A tryptophan, the only one in the target, sat on a strand at the binding site, flanked by loops and the start of a helix. The target was a DUF2188 domain-containing protein from Cryobacterium glaciale, possibly just one domain of it, and the binder was a helical miniprotein of 91 residues.

Target: MATGDISTYNEDGTWKSAVEGSSRAAHVGGTKAEQQAIGKDLAKGRRVEHTVRNLNGQIAQKNSYGNDAYPPAG

Starting binder: SEKRKLVRRLKRLLAALIKKTKDKKIKNIFKNNRKKARKVVGKVVSVADFRRRLAAIEKAAKNGESDLEIAEMIEALYNHVANEAEAASHD

Co-folded model of the target and the binder:
């Protein structure tokens, strides 16, 4: 998972969406469906990948909302 | 109404799960789902499909499926309702 990607997961009974590389969740609360929708919107706006995890931690869904990256300059 | 009866039925299931569940994390998931039950049922497009899916969850709980599996089934039910409602709004 690359820095800036969005993950939606459950931590200690709470659904969260976080930007990879951030020390805290960008959004918290609601049902899986509600938080998954929030995480999707974040990923679409940032044009990054969105990963949704089941309660057991396994990836349930993964979607890319950006174009393939160009090779890094230099 | 049928939706009002479904709200009561879903809340009763969740109340029972909250009472019996020992894992605090899963208990919190059930509490949150109960808090959202009326909103979710209000979005239901197919009442018959929702009722069928809810009955399957009730049966799984009665048959002693793990609390984690039941929680996943309830979250999947809520996802189904959200997806159903989204599809209907795009027509």
């Amino acid at each position: 998972m690359a820095t800036g990607d969005i993950s939606t997961y459950n931590e200690d009974g709470t659904w969260k969406s976080a930007v990879e590389g951030s020390s805290r969740a960008a959004h918290v609360g609601g049902t899986k469906a509600e938080q998954q929708a929030i995480g999707k919107d974040l990923a679409k706006g940032r044009r990054v990948e969105h990963t949704v995890r089941n309660l057991n931690g396994q990836i349930a869904q993964k979607n890319s909302y950006g174009n393939d990256a160009y090779p890094p300059a230099g | 109404s049928e939706k009002r009866k479904l709200v009561r039925r879903l809340k009763r299931l969740l109340a029972a799960l909250i009472k019996k569940t020992k894992d605090k994390k899963i208990k919190n998931i059930f509490k949150n789902n109960r808090k959202k039950a009326r909103k979710v049922v209000g979005k239901v497009v197919s009442v018959a499909d929702f009722r069928r899916r809810l009955a399957a969850i009730e049966k799984a709980a009665k048959n002693g499926e793990s609390d984690l599996e039941i929680a996943e089934m309830i979250e999947a039910l809520y996802n189904h309702v959200a997806n159903e409602a989204e599809a209907a709004s795009h027509d």

The binder's second helix lay against the target's D12, G13, G30, T31, E34 and L55. Its fourth helix reached that tryptophan, W15, along with T31, K32, A33, N54 and L55. Every structure and outcome here reflects a model's prediction of the interface, and none was measured in a laboratory. Each mutant was built on the best design so far and compared with it.

## A71→V

A71, on the binder's fourth helix, only grazed the target's L55. Valine in its place was predicted to destabilize the complex severely, and the mutant had no reliable bound pose. There may have been too little room beside L55 for a branched side chain, and valine also suits a helix less well than alanine.

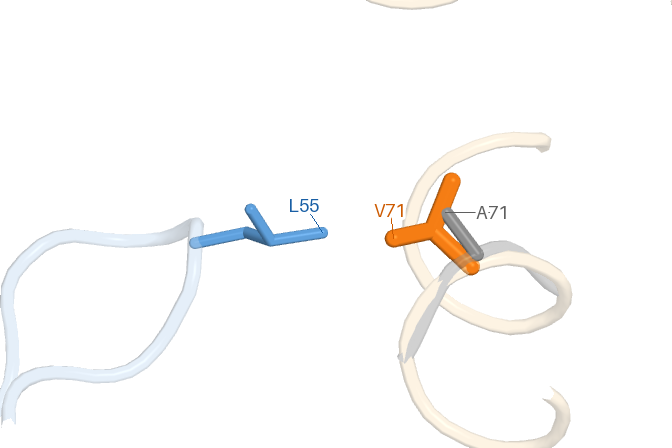
A71→V beside target L55, overlaid on the earlier pose, with the old side chain gray, the new one orange and target residues blue. Only one of the repeated predictions is pictured each time, with dashes for its possible hydrogen bonds; the text goes by what most predictions agree on, which may be fewer bonds.

## N79→M

Further along that helix, N79 rested on the target's A33 and hydrogen-bonded to its backbone. With methionine, predicted binding was stronger, and the change was kept.

M79 gave up the hydrogen bond but packed across K32, A33 and Q36 of the target helix, while the binder's K25 gained a hydrogen bond to the backbone of L55. A long, flexible, nonpolar side chain probably covered this surface better than a short amide.

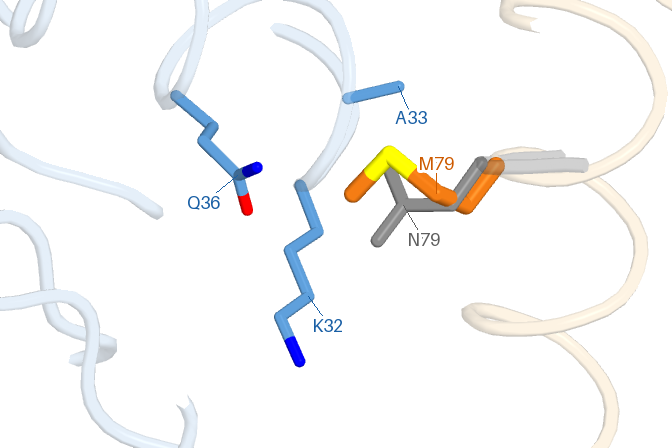
N79→M with target K32, A33 and Q36.

## E75→D

E75, also on the fourth helix, packed against the target's W15 and K32, hydrogen-bonding to the tryptophan and to the lysine's backbone. The predicted effect of shortening it was negative, so glutamate stayed.

D75 kept only the packing on K32. The binder's N28 picked up contacts with D12 and G13, but its E72 lost the packing on N54 and the bond to L55. Aspartate has the same charge with one methylene less, which suggests a problem of reach.

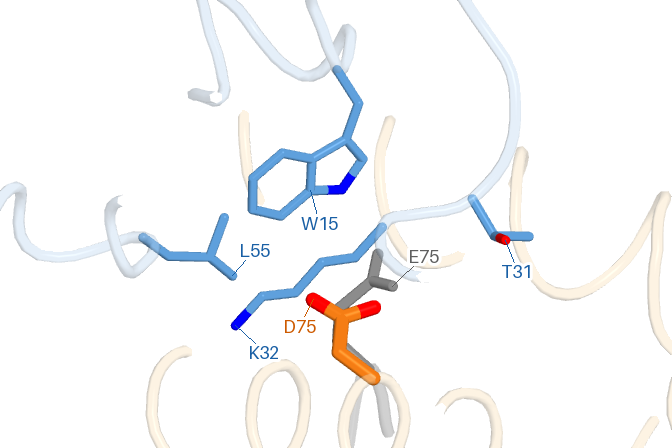
E75→D with target W15, T31, K32 and L55.

## K25→R + E75→D

K25, on the binder's second helix, lay against the target's D12 and bonded to the L55 backbone, while E75 held W15 and K32. Together these changes left predicted binding about the same, and neither was adopted.

R25 kept the lysine's contacts and added G13. D75 again touched only K32, and the binder's N32 and E72 lost hydrogen bonds to the target. Since aspartate alone had been unfavorable, the broader arginine may have compensated, though it was never tried by itself.

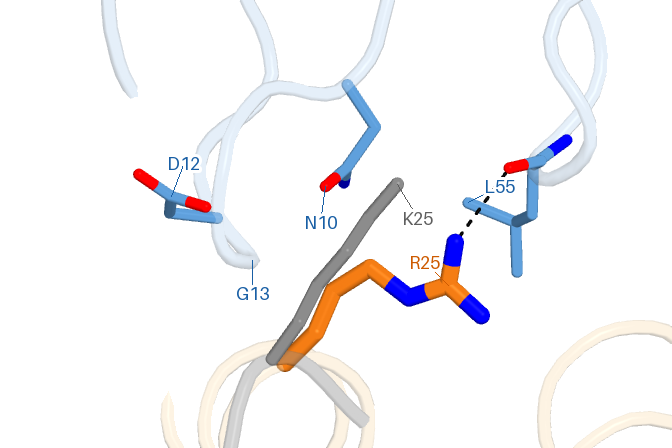
K25→R with target N10, D12, G13 and L55.

## N28→K + I70→L

The binder's N28, on the second helix, barely reached the target's D12 and G13, and I70, on the fourth, had no lasting target contact. The pair was predicted to stabilize the complex, and both were carried forward.

K28 packed on G13 and hydrogen-bonded to T14, while L70 stayed out of contact. Lysine's length and its positive charge near the acidic D12 offer a plausible explanation, but an effect of leucine within the binder could not be separated out.

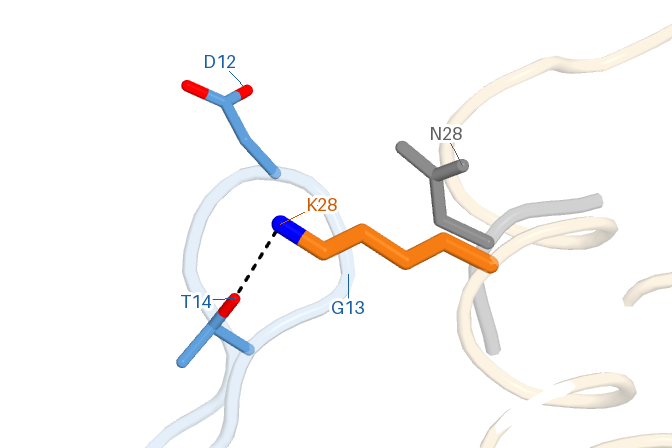
N28→K with target D12, G13 and T14.

## I29→R

The neighboring I29 nestled against the target's N10, G13 and L55. Arginine made predicted binding far weaker, leaving no dependable pose. A long, charged side chain was probably hard to accommodate where a compact hydrocarbon had fitted between two target loops.

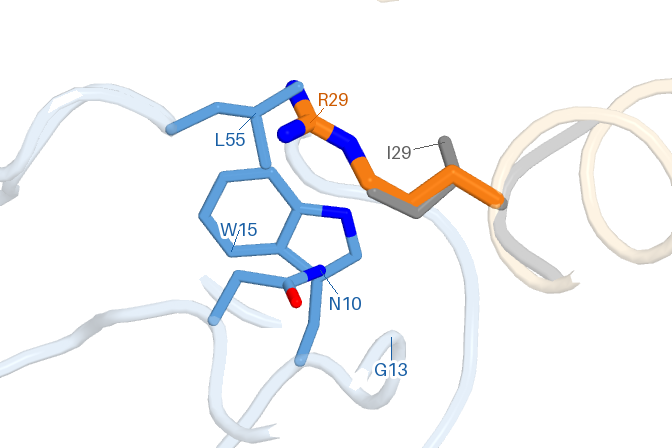
I29→R overlaid on the earlier pose, with target N10, G13, W15 and L55.

## E65→K

E65 sat in a binder loop without steady target contact. The predicted effect of reversing its charge was neutral, and the change was not kept. K65 also stayed clear of the target, which probably explains the indifference.

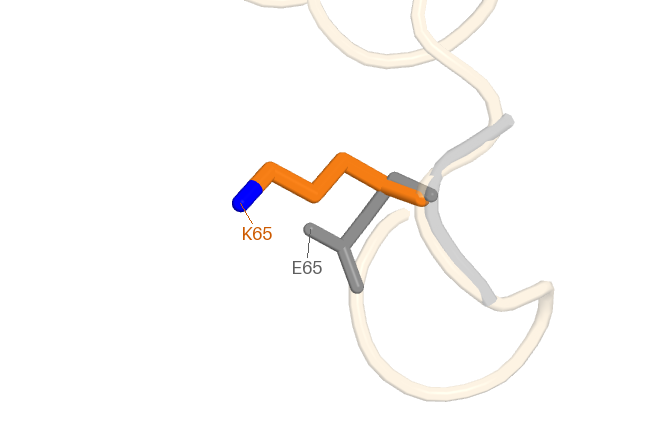
E65→K, with no target residue close enough to be drawn.

## K39→V

On the binder's second helix, K39 formed a salt bridge with the target's E34. Valine made little difference to predicted binding, and lysine remained.

V39 had no steady contact, so the bridge seemed dispensable. Exposed ion pairs often contribute little because water competes for both partners, and the binder's K36 offered E34 another partner.

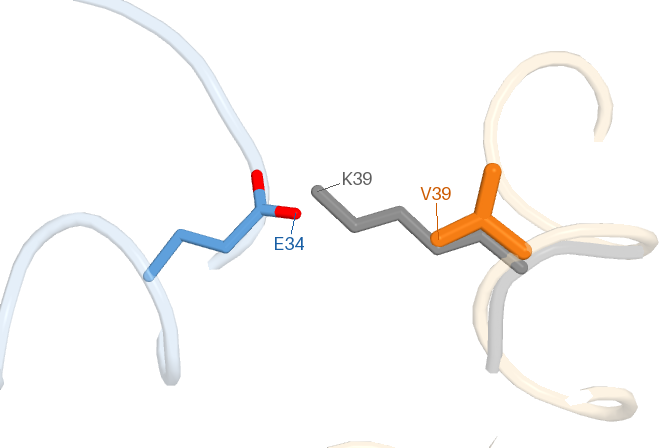
K39→V with target E34.

## E72→Q + E75→H

E72, on the binder's fourth helix, packed on the target's N54 and L55 and hydrogen-bonded to the backbone of L55 and N56. A turn away, E75 engaged W15 and K32. Replacing both was predicted to destabilize the complex greatly, and no credible pose emerged.

Both carboxylates, good acceptors for backbone NH groups, disappeared at once. That was a likely cause, although the loss could not be apportioned between them.

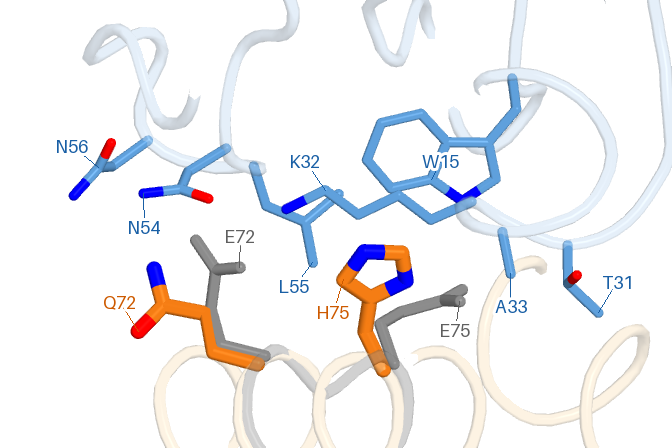
E72→Q + E75→H overlaid on the earlier pose, with target W15, T31, K32, A33, N54, L55 and N56.

## K36→R + E72→K

The binder's K36 packed on the target's T31 and E34 and formed a salt bridge with the latter, while E72 held the N54–N56 loop. The predicted effect was strongly negative, with no trustworthy pose.

Arginine preserves the charge at 36, whereas lysine at 72 puts a donor where an acceptor had met the target backbone. That made E72→K the likelier cause, but neither change was isolated.

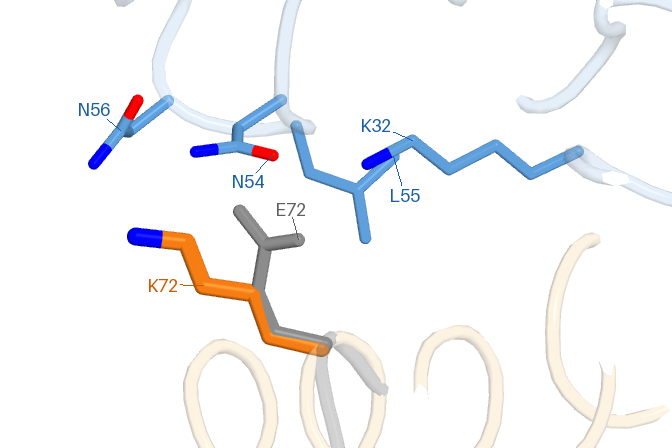
E72→K overlaid on the earlier pose, with target K32, N54, L55 and N56.

## K28→N + E75→I

Here the binder's K28 had been touching G13 and bonding to T14, and E75 had been bonding to W15 and K32. Predicted binding became much weaker, and the model could not settle on a pose.

Asparagine at 28 had been compatible with a complex in earlier designs, so suspicion fell mainly on isoleucine, whose side chain cannot hydrogen-bond. Losing the lysine may have contributed too.

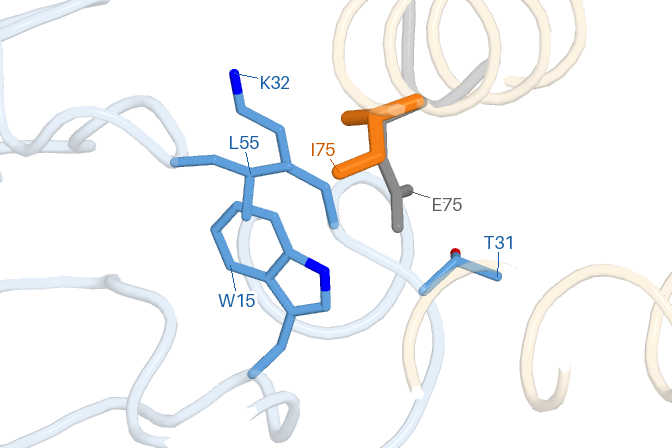
E75→I overlaid on the earlier pose, with target W15, T31, K32 and L55.

## M79→T

The binder's M79 stretched over the target's K32, A33 and Q36. Threonine was predicted to destabilize the complex, and methionine stayed.

T79 only brushed K32 and A33 and no longer reached Q36. As with the original asparagine, a short polar side chain apparently covered too little of the target helix.

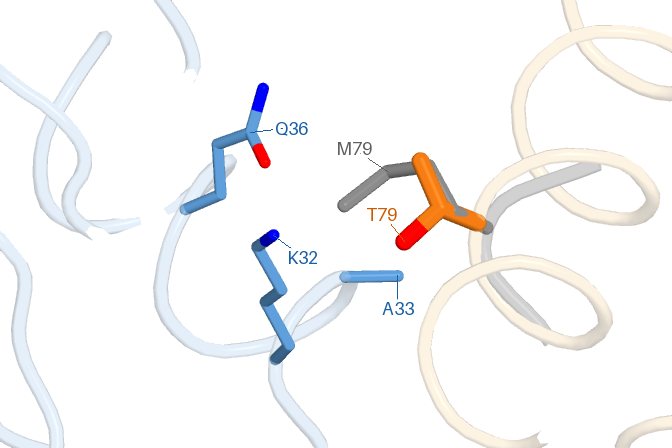
M79→T with target K32, A33 and Q36.

## L68→V

L68, early in the binder's fourth helix, packed against the target's L55. Predicted binding was weaker with valine, so leucine was retained.

V68 scarcely met L55. Although still nonpolar, it was one carbon shorter and probably left part of the target leucine uncovered.

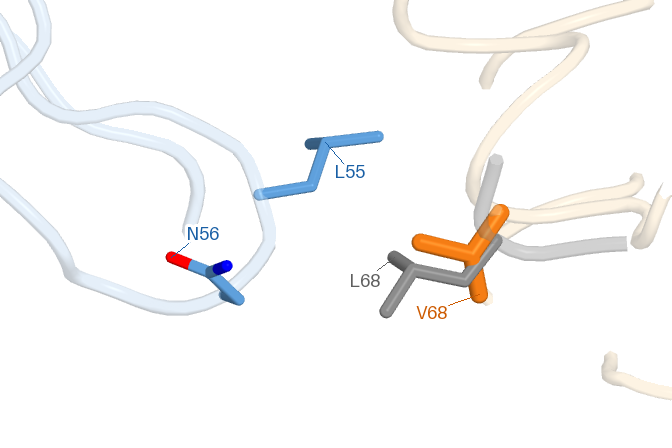
L68→V with target L55 and N56.

## E72→Y

This mutant altered only the binder's E72, with its packing on N54 and L55 and its backbone bonds to L55 and N56. The predicted effect was sharply negative, and no convincing pose remained.

A bulky, neutral ring presumably could not reproduce the carboxylate's fit against the loop. Unlike the paired changes, this showed that replacing E72 alone could undo the modelled complex.

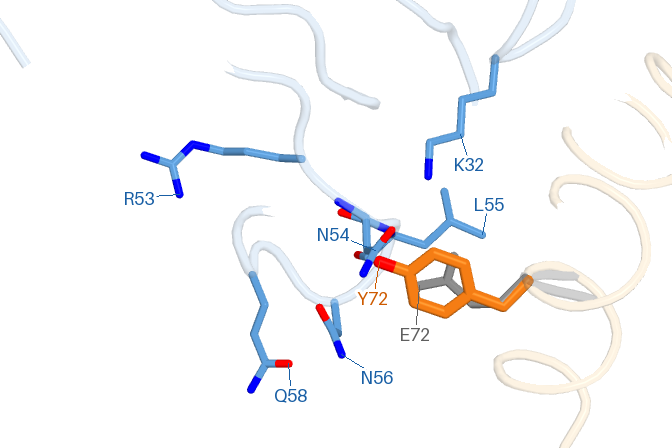
E72→Y overlaid on the earlier pose, with target K32, R53, N54, L55, N56 and Q58.

## E75→D with K28 and L70 present

E75 still bonded to the target's W15 and K32 when aspartate was tried in this newer background. The change was again predicted to destabilize the complex and was dropped.

D75 packed on K32 but lost W15 and both hydrogen bonds. The repetition supported the idea that the acid needed glutamate's full length.

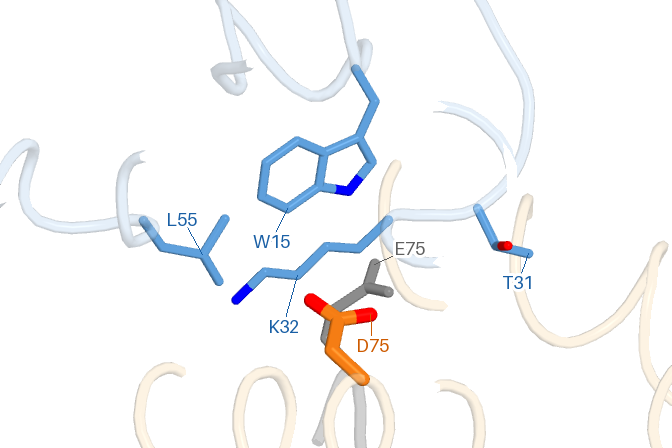
E75→D with target W15, T31, K32 and L55.

## K28→D

The binder's K28 lay on the target's G13 and bonded to T14. Aspartate gave weaker predicted binding, and lysine was kept.

D28 made only glancing contact with D12 and G13, much as asparagine had. It was probably too short for T14 and may have been repelled by D12. This strengthened the case that lysine had contributed when it arrived alongside L70.

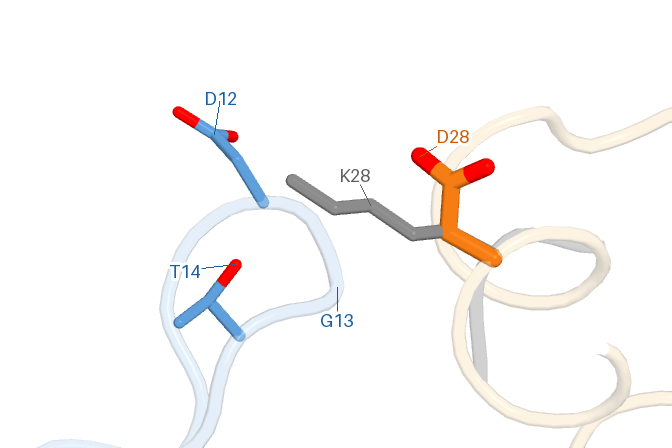
K28→D with target D12, G13 and T14.

## E75→A

This change cut the binder's E75, the partner of W15 and K32, back to a methyl group. The predicted effect was very negative, with no reliable placement on the target.

Alanine is small and favors helices, so crowding or a damaged helix seemed unlikely. The missing glutamate interactions were the simpler explanation.

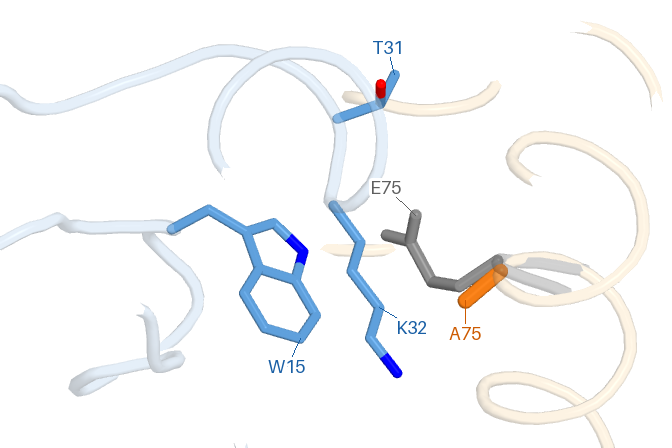
E75→A overlaid on the earlier pose, with target W15, T31 and K32.

## I29→V

The binder's I29 touched the target's N10, G13 and L55. Trimming it to valine was predicted to stabilize the complex, and this became the best design so far.

V29 kept G13 and L55, while the binder's K25 now packed on N10. The smaller nonpolar side chain may have let the helix sit more comfortably, consistent with arginine's poor showing, though the contacts alone did not clearly explain the gain.

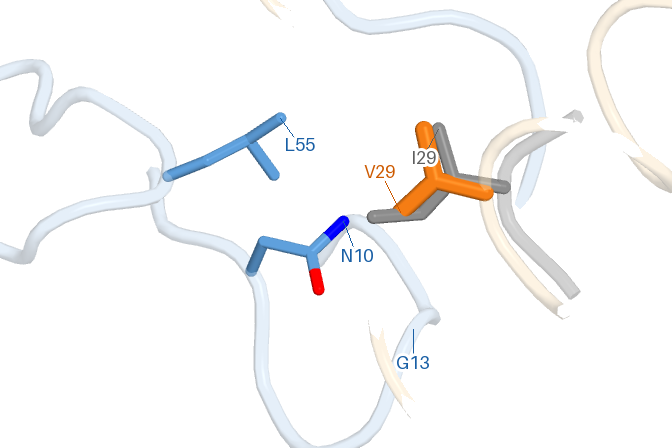
I29→V with target N10, G13 and L55.

## E75→S

With V29 in place, the binder's E75 still packed on and bonded to W15 and K32. Serine left predicted binding far weaker, without a dependable pose, and was discarded.

A hydroxyl can hydrogen-bond, but this one was uncharged and probably much too close to the binder's backbone to reach the same partners.

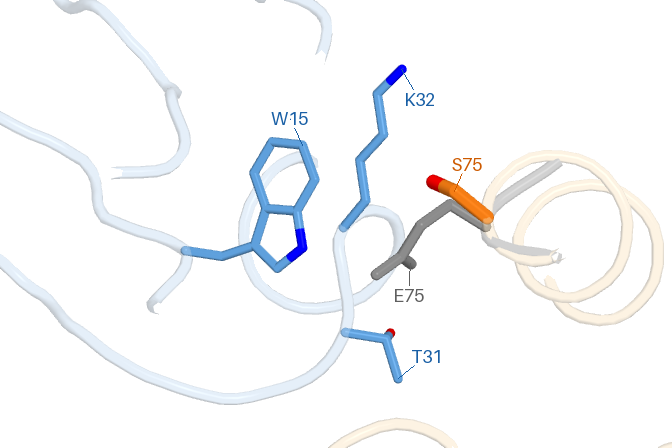
E75→S overlaid on the earlier pose, with target W15, T31 and K32.

## What the target wants

The best design overall carried N28→K + I29→V + I70→L + N79→M. Its predicted binding was far stronger than that of the starting binder, and its interface was modelled with confidence.

Final binder: SEKRKLVRRLKRLLAALIKKTKDKKIKKVFKNNRKKARKVVGKVVSVADFRRRLAAIEKAAKNGESDLELAEMIEALYMHVANEAEAASHD

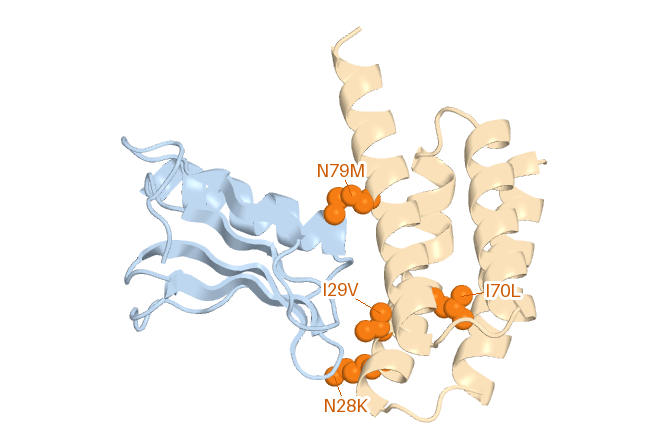
The final complex, with the target pale blue, the binder pale orange and side chains that differ from the start shown as orange spheres.

Above all, the predictions favored glutamates at binder positions 72 and 75, one against the target's N54–N56 loop and the other reaching W15 and the K32 backbone. At 75, charge and length both appeared to matter: aspartate preserved a pose but generally weakened predicted binding, and the mutants with neutral replacements lost the pose altogether.

Around the target's L55, the predictions preferred nonpolar side chains of carefully matched size, with valine at binder position 29, leucine at 68 and alanine at 71. Longer side chains did best at the edges, with methionine at 79 spanning the target helix and lysine at 28 reaching T14. The binder's K25, N32, K36 and Y78 also made contacts but were never changed alone, while positions 39 and 65 tolerated the replacements tried.

The predictions argued against replacing either glutamate, putting a long charged residue at 29, enlarging 71, shortening 68 or 79, and placing an acid at 28 near the target's D12.